User: The target is the HTH-type transcriptional regulator Rgg C-terminal domain-containing protein from an unclassified Streptococcus.

Target sequence: MIKDHFYSENEAYHRTVYLYAKGEFLYRKGEKEIGLEKMEQAIQVLSILDCKDSANYYKQGLQELINKS

Starting nanobody, numbered sequentially: DVQLVESGGGLVQPGGSLRLSCAYSGSISSGMTVDWYRQAPGKERELVAGILVFFSGYADSTNYADSVKGRFTISRDSAKNTVYLQMNSLKPEDTAVYYCNARVYPFYGIDEYWGQGTQVTVSS

Modelled complex:
């Protein structure tokens, strides 16, 4: 029970981090619109998963990426 | 923390080949992006190739600068914690210091690491 619940949350978290990482990868290679969409979706999903510290941290990372151009 | 060590640079003639290695160590939780950048004297650093690797069974994603497509191949060997840049059909324009860059994704945040660089010189 606890193990299964933990695996589900951990898997959902890792899939969401992948979505962010893929978005950043695409953004840096020049596909900025699609990259931003994926990063923003990942931040939203982190908020839904009650991972708001992570969501805020990735939001800051997104802003730094944009500011660095 | 993650440490990156580049190797495999050297002097080659035009048309030759080199294989660069970026060995990484340390804790990597979900995955990473490893990019190769290069910087020639007097020029800005430019992205050459990148690979996105996630340890949850996702397929790798790769990207290449137009100037190297078809000549360079990025790959990895996860058993050796190493990312490779195979450079074929080298041209004098490829002469630069090549840097490995890693972006890792801990529980929250993004950590970025750079290697010290390896010199590639393509000269007749």

Advisor: Every structure and binding effect discussed here is inferred by computation, not observed.

User: What does arginine in place of the binder's Leu52, in CDR2, do?

Advisor: The predicted effect is negative. Neither the start nor this mutant has a reliable pose, so contacts cannot explain it. Leu52 stays.

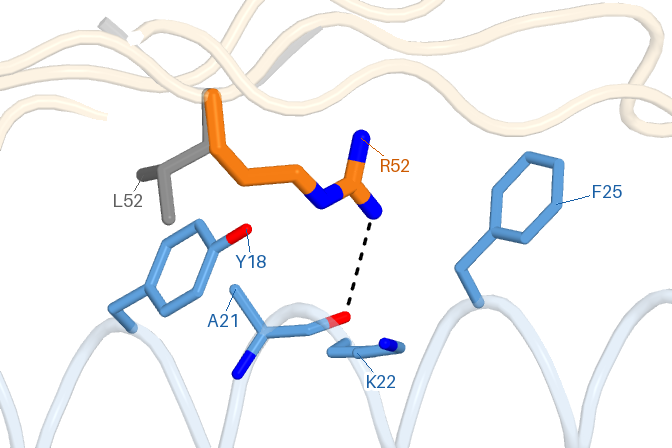
Arginine in place of Leu52 near target Ala21, Lys22 and Phe25, overlaid on the mutant's pose (old side chain gray, new orange, target blue). Throughout, dashed lines are the polar contacts of just the one model drawn; the description keeps to bonds found in a majority of the models.

User: And phenylalanine in place of Tyr105, in CDR3?

Advisor: Predicted affinity is about level. Removing the hydroxyl leaves the pose uncertain, and the start remains the working design.

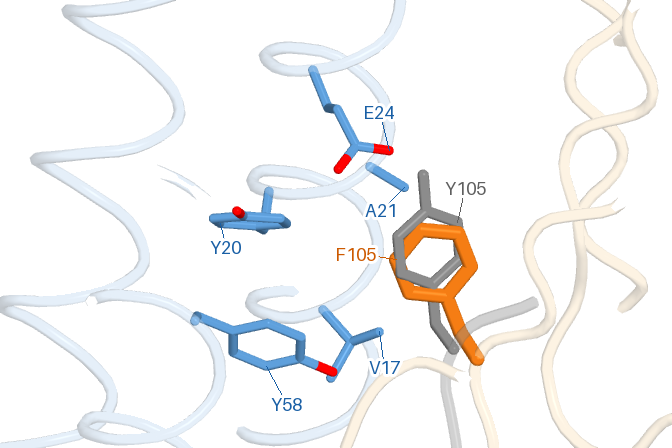
Phenylalanine in place of Tyr105, with target Tyr20 and Glu24.

User: What about tyrosine in place of Asp35, threonine in place of Gly50 and serine in place of Arg103?

Advisor: The combination is computed to be unfavorable and is dropped. It touches all three CDRs and removes two charges, but gives no dependable pose to interpret.

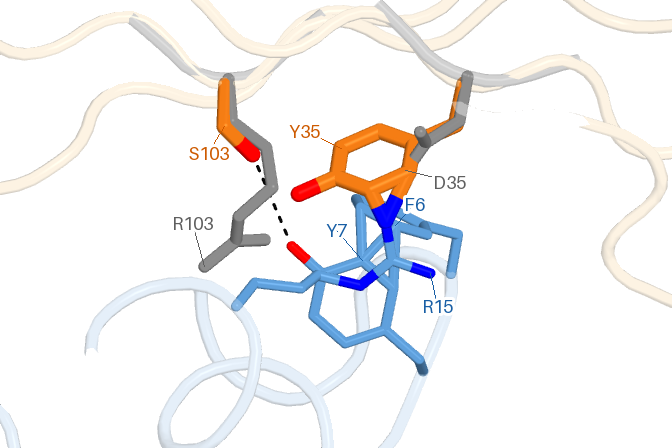
Serine in place of Arg103 and tyrosine in place of Asp35, overlaid near target Phe6, Tyr7 and Arg15.

User: Suppose the binder takes arginine in place of Leu52, glycine in place of Tyr58, serine in place of Phe107 and threonine in place of Ile110?

Advisor: Predicted affinity falls. CDR2 and CDR3 give up four hydrophobic side chains, but with the pose unresolved, the cause is unclear. The start is kept.

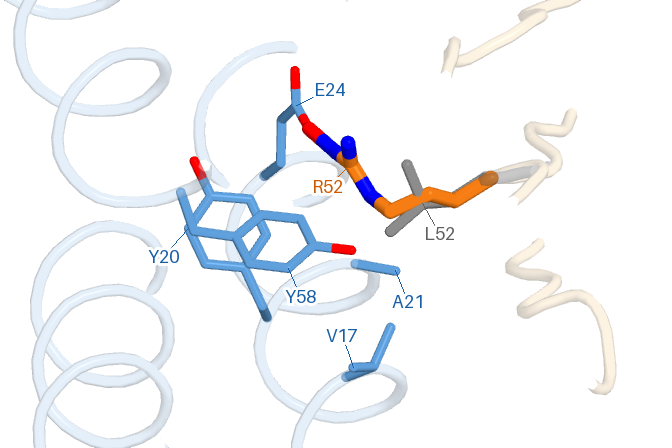
Arginine in place of Leu52, overlaid near target Tyr20, Ala21 and Glu24.

User: How about arginine in place of Ser30, asparagine in place of both Phe107 and Gly109, and valine in place of Ile110?

Advisor: The predicted effect is positive, and this becomes the working design. A credible pose appears on the target's helices. In CDR1, Arg30 lies against target Tyr13, His14 and Val17, hydrogen-bonding to His14. In CDR3, Asn107 makes a backbone hydrogen bond with target Tyr13, and Asn109 rests on target Tyr57. Val110 contacts target Tyr57 and Tyr58, with a backbone hydrogen bond to the former. No single mutation can be credited.

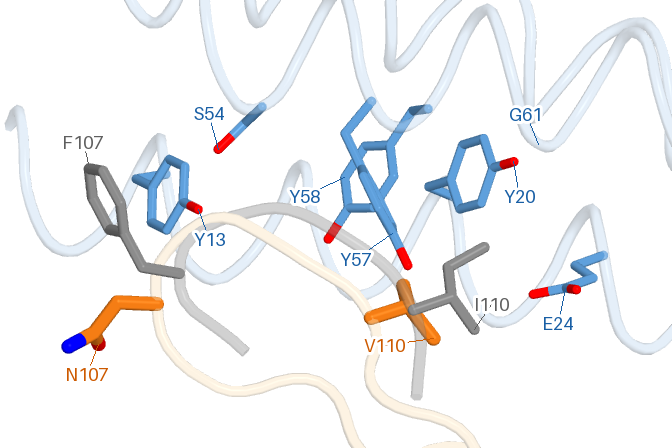
Valine in place of Ile110 and asparagine in place of Phe107, with target Tyr13, Tyr57 and Tyr58.

User: What if glycine goes back in place of Asn109?

Advisor: Predicted affinity rises, so the glycine is kept. Binder residues 109 and 110 stop packing against target Tyr57, but Gly109 gains a backbone hydrogen bond with target Tyr58. Glycine's flexibility may let the loop reach that partner.

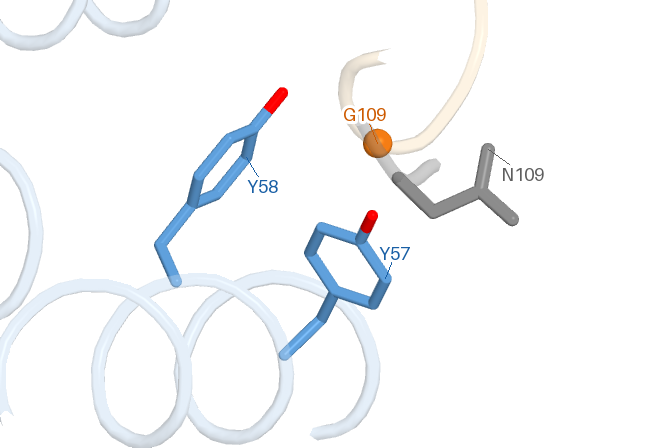
Glycine in place of Asn109, with target Tyr57 and Tyr58.

User: Next, glycine in place of Arg30, arginine in place of Leu52, glycine in place of Ser56 and serine in place of Tyr108?

Advisor: This is computed to be strongly unfavorable and is discarded. The pose is no longer reliable. Besides Arg30's contacts, the mutations remove Leu52's packing on target Ala21, Lys22 and Phe25, and Tyr108's on target Ser54 and Tyr57. Ser56 only grazed target His14. An arginine beside target Lys22 may be repelled, though that is not isolated here.

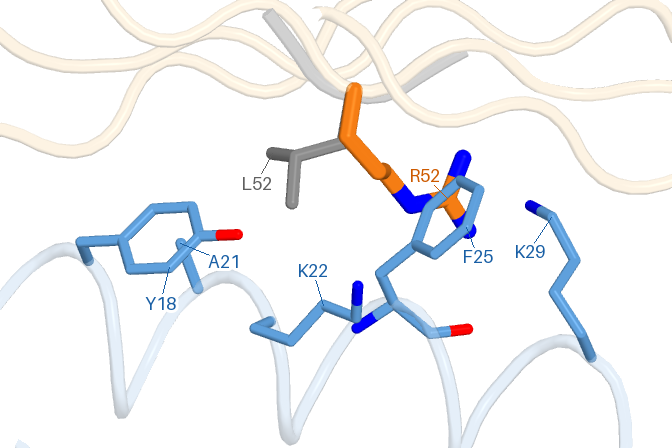
Arginine in place of Leu52, overlaid on the working design's pose near target Ala21, Lys22 and Phe25.

User: And methionine in place of Phe54, aspartate in place of Ser56, glycine in place of Asn107 and arginine in place of Tyr108?

Advisor: Predicted affinity falls sharply, and the working design stands. Phe54, in CDR2, covered target His14, Val17, Tyr18 and Ala21, while Asn107 and Tyr108 met target Tyr13 and Tyr57, respectively. Disturbing both loops at once may be why no clear pose survives.

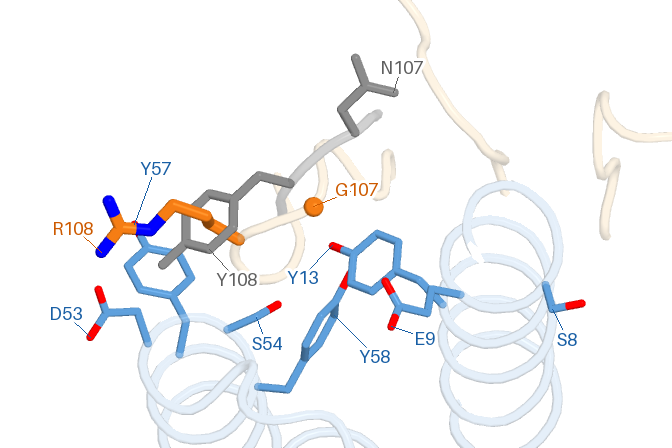
Arginine in place of Tyr108 and glycine in place of Asn107, with target Tyr13, Ser54 and Tyr57.

User: What comes of asparagine in place of Arg30, glutamate in place of Tyr58, methionine in place of Ala59 and isoleucine in place of Gly109?

Advisor: The predicted effect is negative, so none is kept. Asn30 retains the hydrogen bond to target His14 but not arginine's broad packing, and Ile109 loses the backbone bond to target Tyr58. Binder Glu58 and Met59 meet target Tyr18 much as their predecessors did. Binder Phe55 and Asn107 also lose backbone bonds, suggesting a looser fit overall.

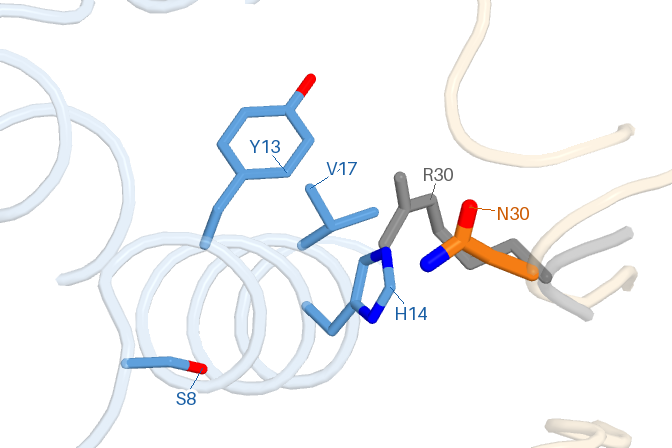
Asparagine in place of Arg30, with target Tyr13, His14 and Val17.

User: Consider aspartate in place of both Ser56 and Tyr58, phenylalanine in place of Tyr105 and arginine in place of Gly109.

Advisor: That set is computed to be unfavorable and is set aside. The pose shifts, and binder Asp58 trades packing on target Tyr18 for a salt bridge with target Lys22, while Asp56 has no steady partner. Phe105, lacking a hydroxyl, loses the hydrogen bond to target Glu24, and the backbone bond at 109 moves from target Tyr58 to Tyr13. The new bridge apparently cannot offset the losses.

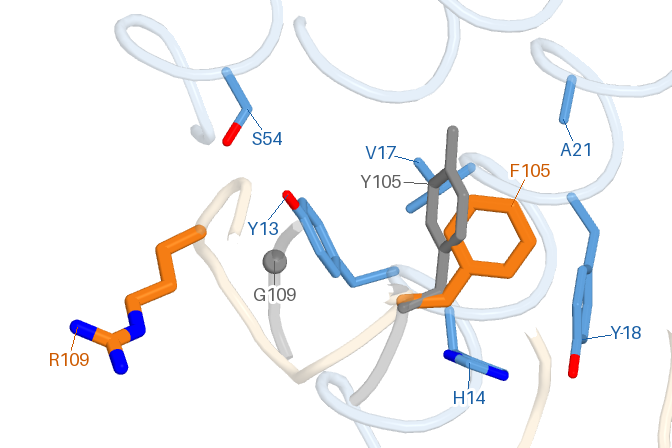
Phenylalanine in place of Tyr105 and arginine in place of Gly109, overlaid near target Tyr13, Val17 and Ala21.

User: What about leucine in place of Ile51, with aspartate in place of Arg103, Asn107 and Tyr108?

Advisor: The predicted effect is strongly negative, with no trustworthy pose, and nothing carries forward. Ile51 only brushed target Phe25, but Arg103 formed a salt bridge with target Glu24, which aspartate would probably repel. The other two aspartates put charge where neutral residues met target Tyr13 and Tyr57.

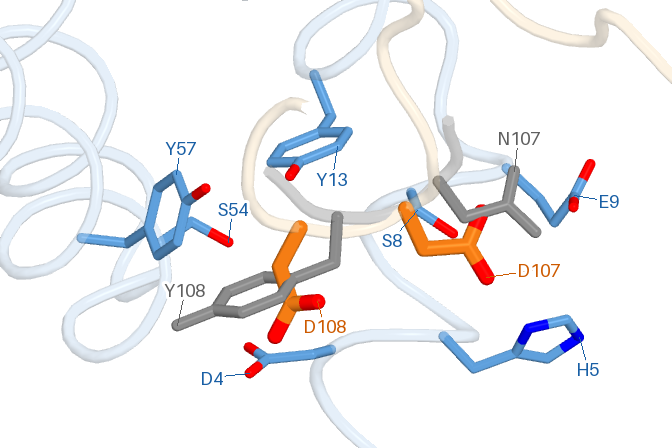
Aspartate in place of Tyr108 and Asn107, overlaid on the working design's pose near target Tyr13, Ser54 and Tyr57.

User: And glutamate alone in place of Ser56?

Advisor: Predicted affinity falls, so serine stays. Serine lightly touched target His14, whereas glutamate finds no lasting contact. Binder Phe54 loses its packing on that histidine, and Phe55 exchanges a backbone hydrogen bond to it for packing. The longer, charged side chain may unsettle CDR2.

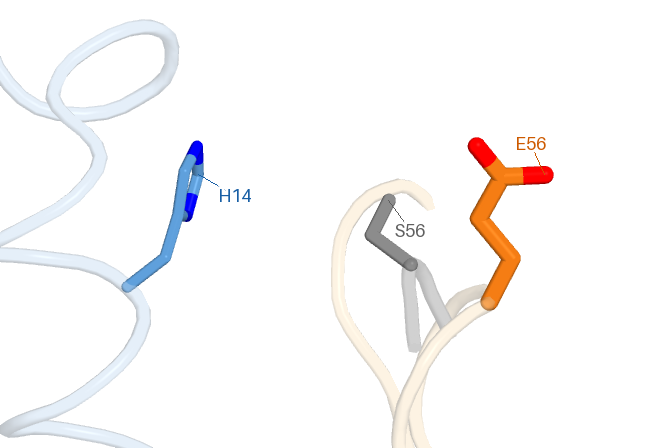
Glutamate in place of Ser56, with target His14.

User: How do tyrosine in place of Arg30, serine in place of Asp35 and valine in place of Tyr105 fare?

Advisor: They are computed to be highly unfavorable and are dropped. The pose becomes uncertain. Along with Arg30's contacts go Asp35's salt bridge to target Lys29 and Tyr105's hold on target Val17, Ala21 and Glu24. Valine is shorter and cannot offer that hydroxyl bond, though its share of the loss is unknown.

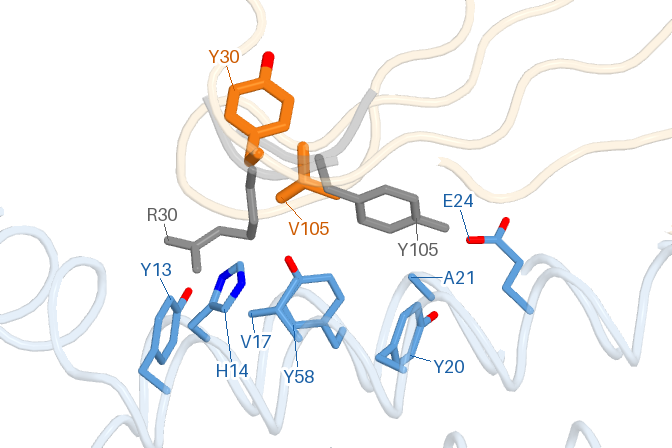
Valine in place of Tyr105 and tyrosine in place of Arg30, overlaid on the working design's pose near target His14, Val17 and Glu24.

User: What does serine in place of Pro106 do?

Advisor: The predicted effect is positive, giving a new working design. Proline had no steady contact, while Ser106 makes a backbone hydrogen bond with target Tyr58. Binder Tyr105 shifts its packing from target Val17 to Tyr20, and Asn107 gains packing on target Tyr13 and a backbone bond to target Ser54, although Val110 loses its bond to target Tyr57. Removing proline's ring plausibly lets CDR3 settle more closely.

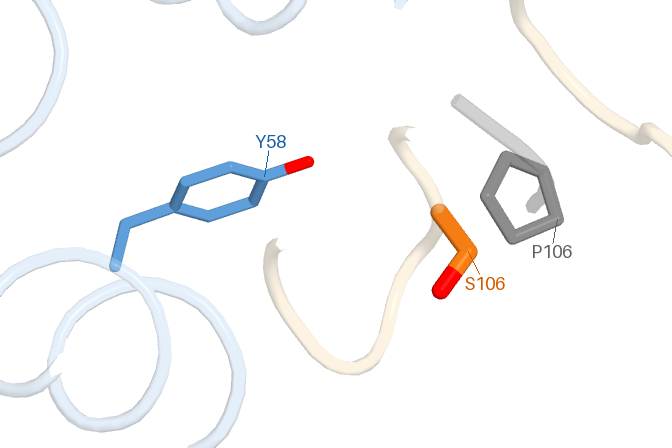
Serine in place of Pro106, with target Tyr58.

User: Then arginine in place of Phe54, serine in place of Asn107 and aspartate in place of Tyr108?

Advisor: Predicted affinity falls steeply, and the mutant, which has no convincing pose, is discarded. Phe54's broad packing goes, as do the side chains lying against target Tyr13 and Tyr57. Arg54 could also bring positive charge near target Lys22.

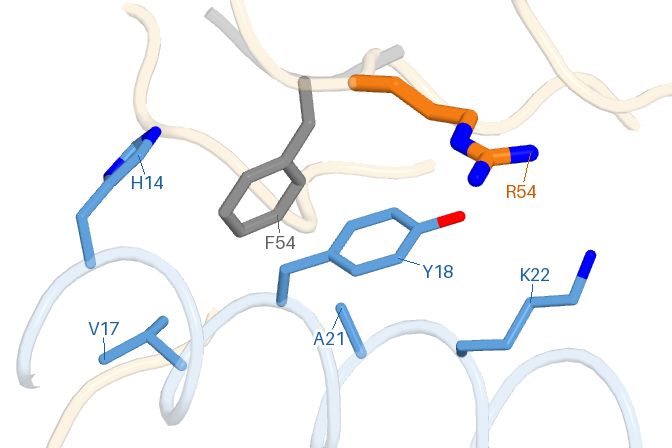
Arginine in place of Phe54, overlaid on the working design's pose near target Tyr18 and Lys22.

User: And just valine in place of Asn107?

Advisor: This is computed to be unfavorable, so asparagine stays. Valine keeps the backbone bond to target Ser54 but loses the hydrogen bond and packing with target Tyr13. Binder Arg30 and Phe54 also shed contacts, so asparagine may help support this arrangement of the loops.

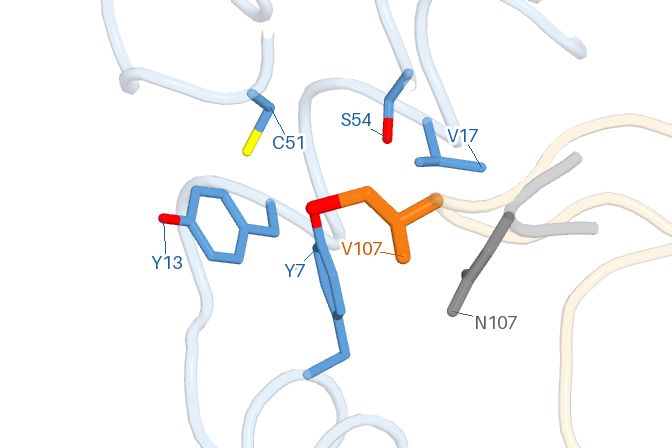
Valine in place of Asn107, with target Tyr13 and Ser54.

User: What about glycine in place of Arg30, glutamate in place of Phe54 and valine in place of Asn107?

Advisor: Predicted affinity rises, and all three are kept. Gly30 gives up arginine's contacts. Glu54 covers less than phenylalanine did, but packs against and hydrogen-bonds to target Tyr18 and forms a salt bridge with target Lys22. Val107 now rests on target Tyr13, still bonded through the backbone to target Ser54. Binder Thr62 gains a backbone bond to target Lys29, while Asp35 and Tyr37 let go of target Arg28. Since valine alone was unfavorable, the gain probably involves the other mutations, perhaps the new charge pair.

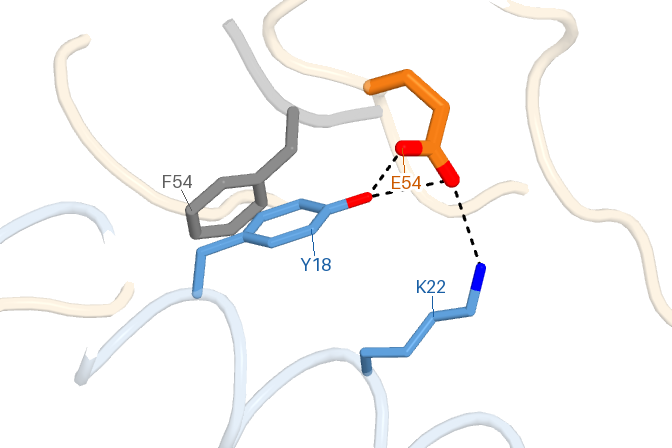
Glutamate in place of Phe54, overlaid on the mutant's pose near target Tyr18 and Lys22.

User: Which design comes out best, and what does this target want?

Advisor: That last mutant is best, with a confidently modelled interface and predicted binding far better than the start's: DVQLVESGGGLVQPGGSLRLSCAYSGSISGGMTVDWYRQAPGKERELVAGILVEFSGYADSTNYADSVKGRFTISRDSAKNTVYLQMNSLKPEDTAVYYCNARVYSVYGVDEYWGQGTQVTVSS

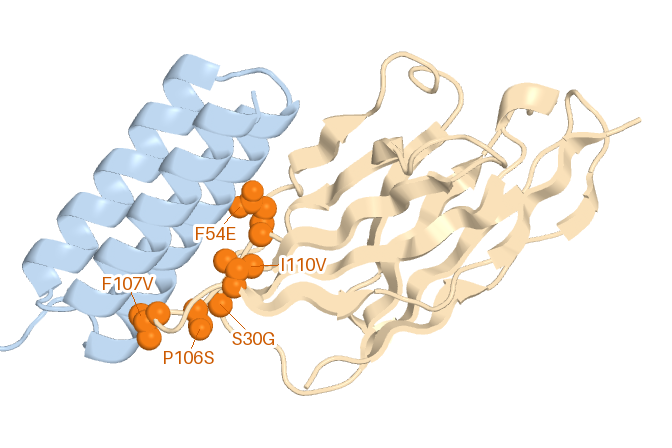
The final complex, target pale blue and binder pale orange, with side chains that differ from the start as orange spheres.

The predictions favor hydrophobic packing bordered by matched charges. In CDR2, Leu52 covers target Tyr18, Ala21, Lys22 and Phe25, Phe55 adds packing on target Tyr18, and acidic Glu54 pairs with target Lys22. Small polar framework residues 61 to 63 meet target Lys22, Phe25 and Lys29. In CDR3, basic Arg103 pairs with target Glu24 despite nearby target Arg28, and Tyr105 supplies a ring for target Val17, Tyr20 and Ala21 and a hydroxyl for target Glu24. Compact residues at 106, 107, 109 and 110 allow backbone bonds with target Ser54, Tyr57 and Tyr58.

Single mutations argue against binder Arg52, Glu56, Pro106 and Asn109, and against Val107 without accompanying changes. Combined mutations suggest, less firmly, avoiding arginine at 54, acidic residues in CDR3 and the loss of Tyr108.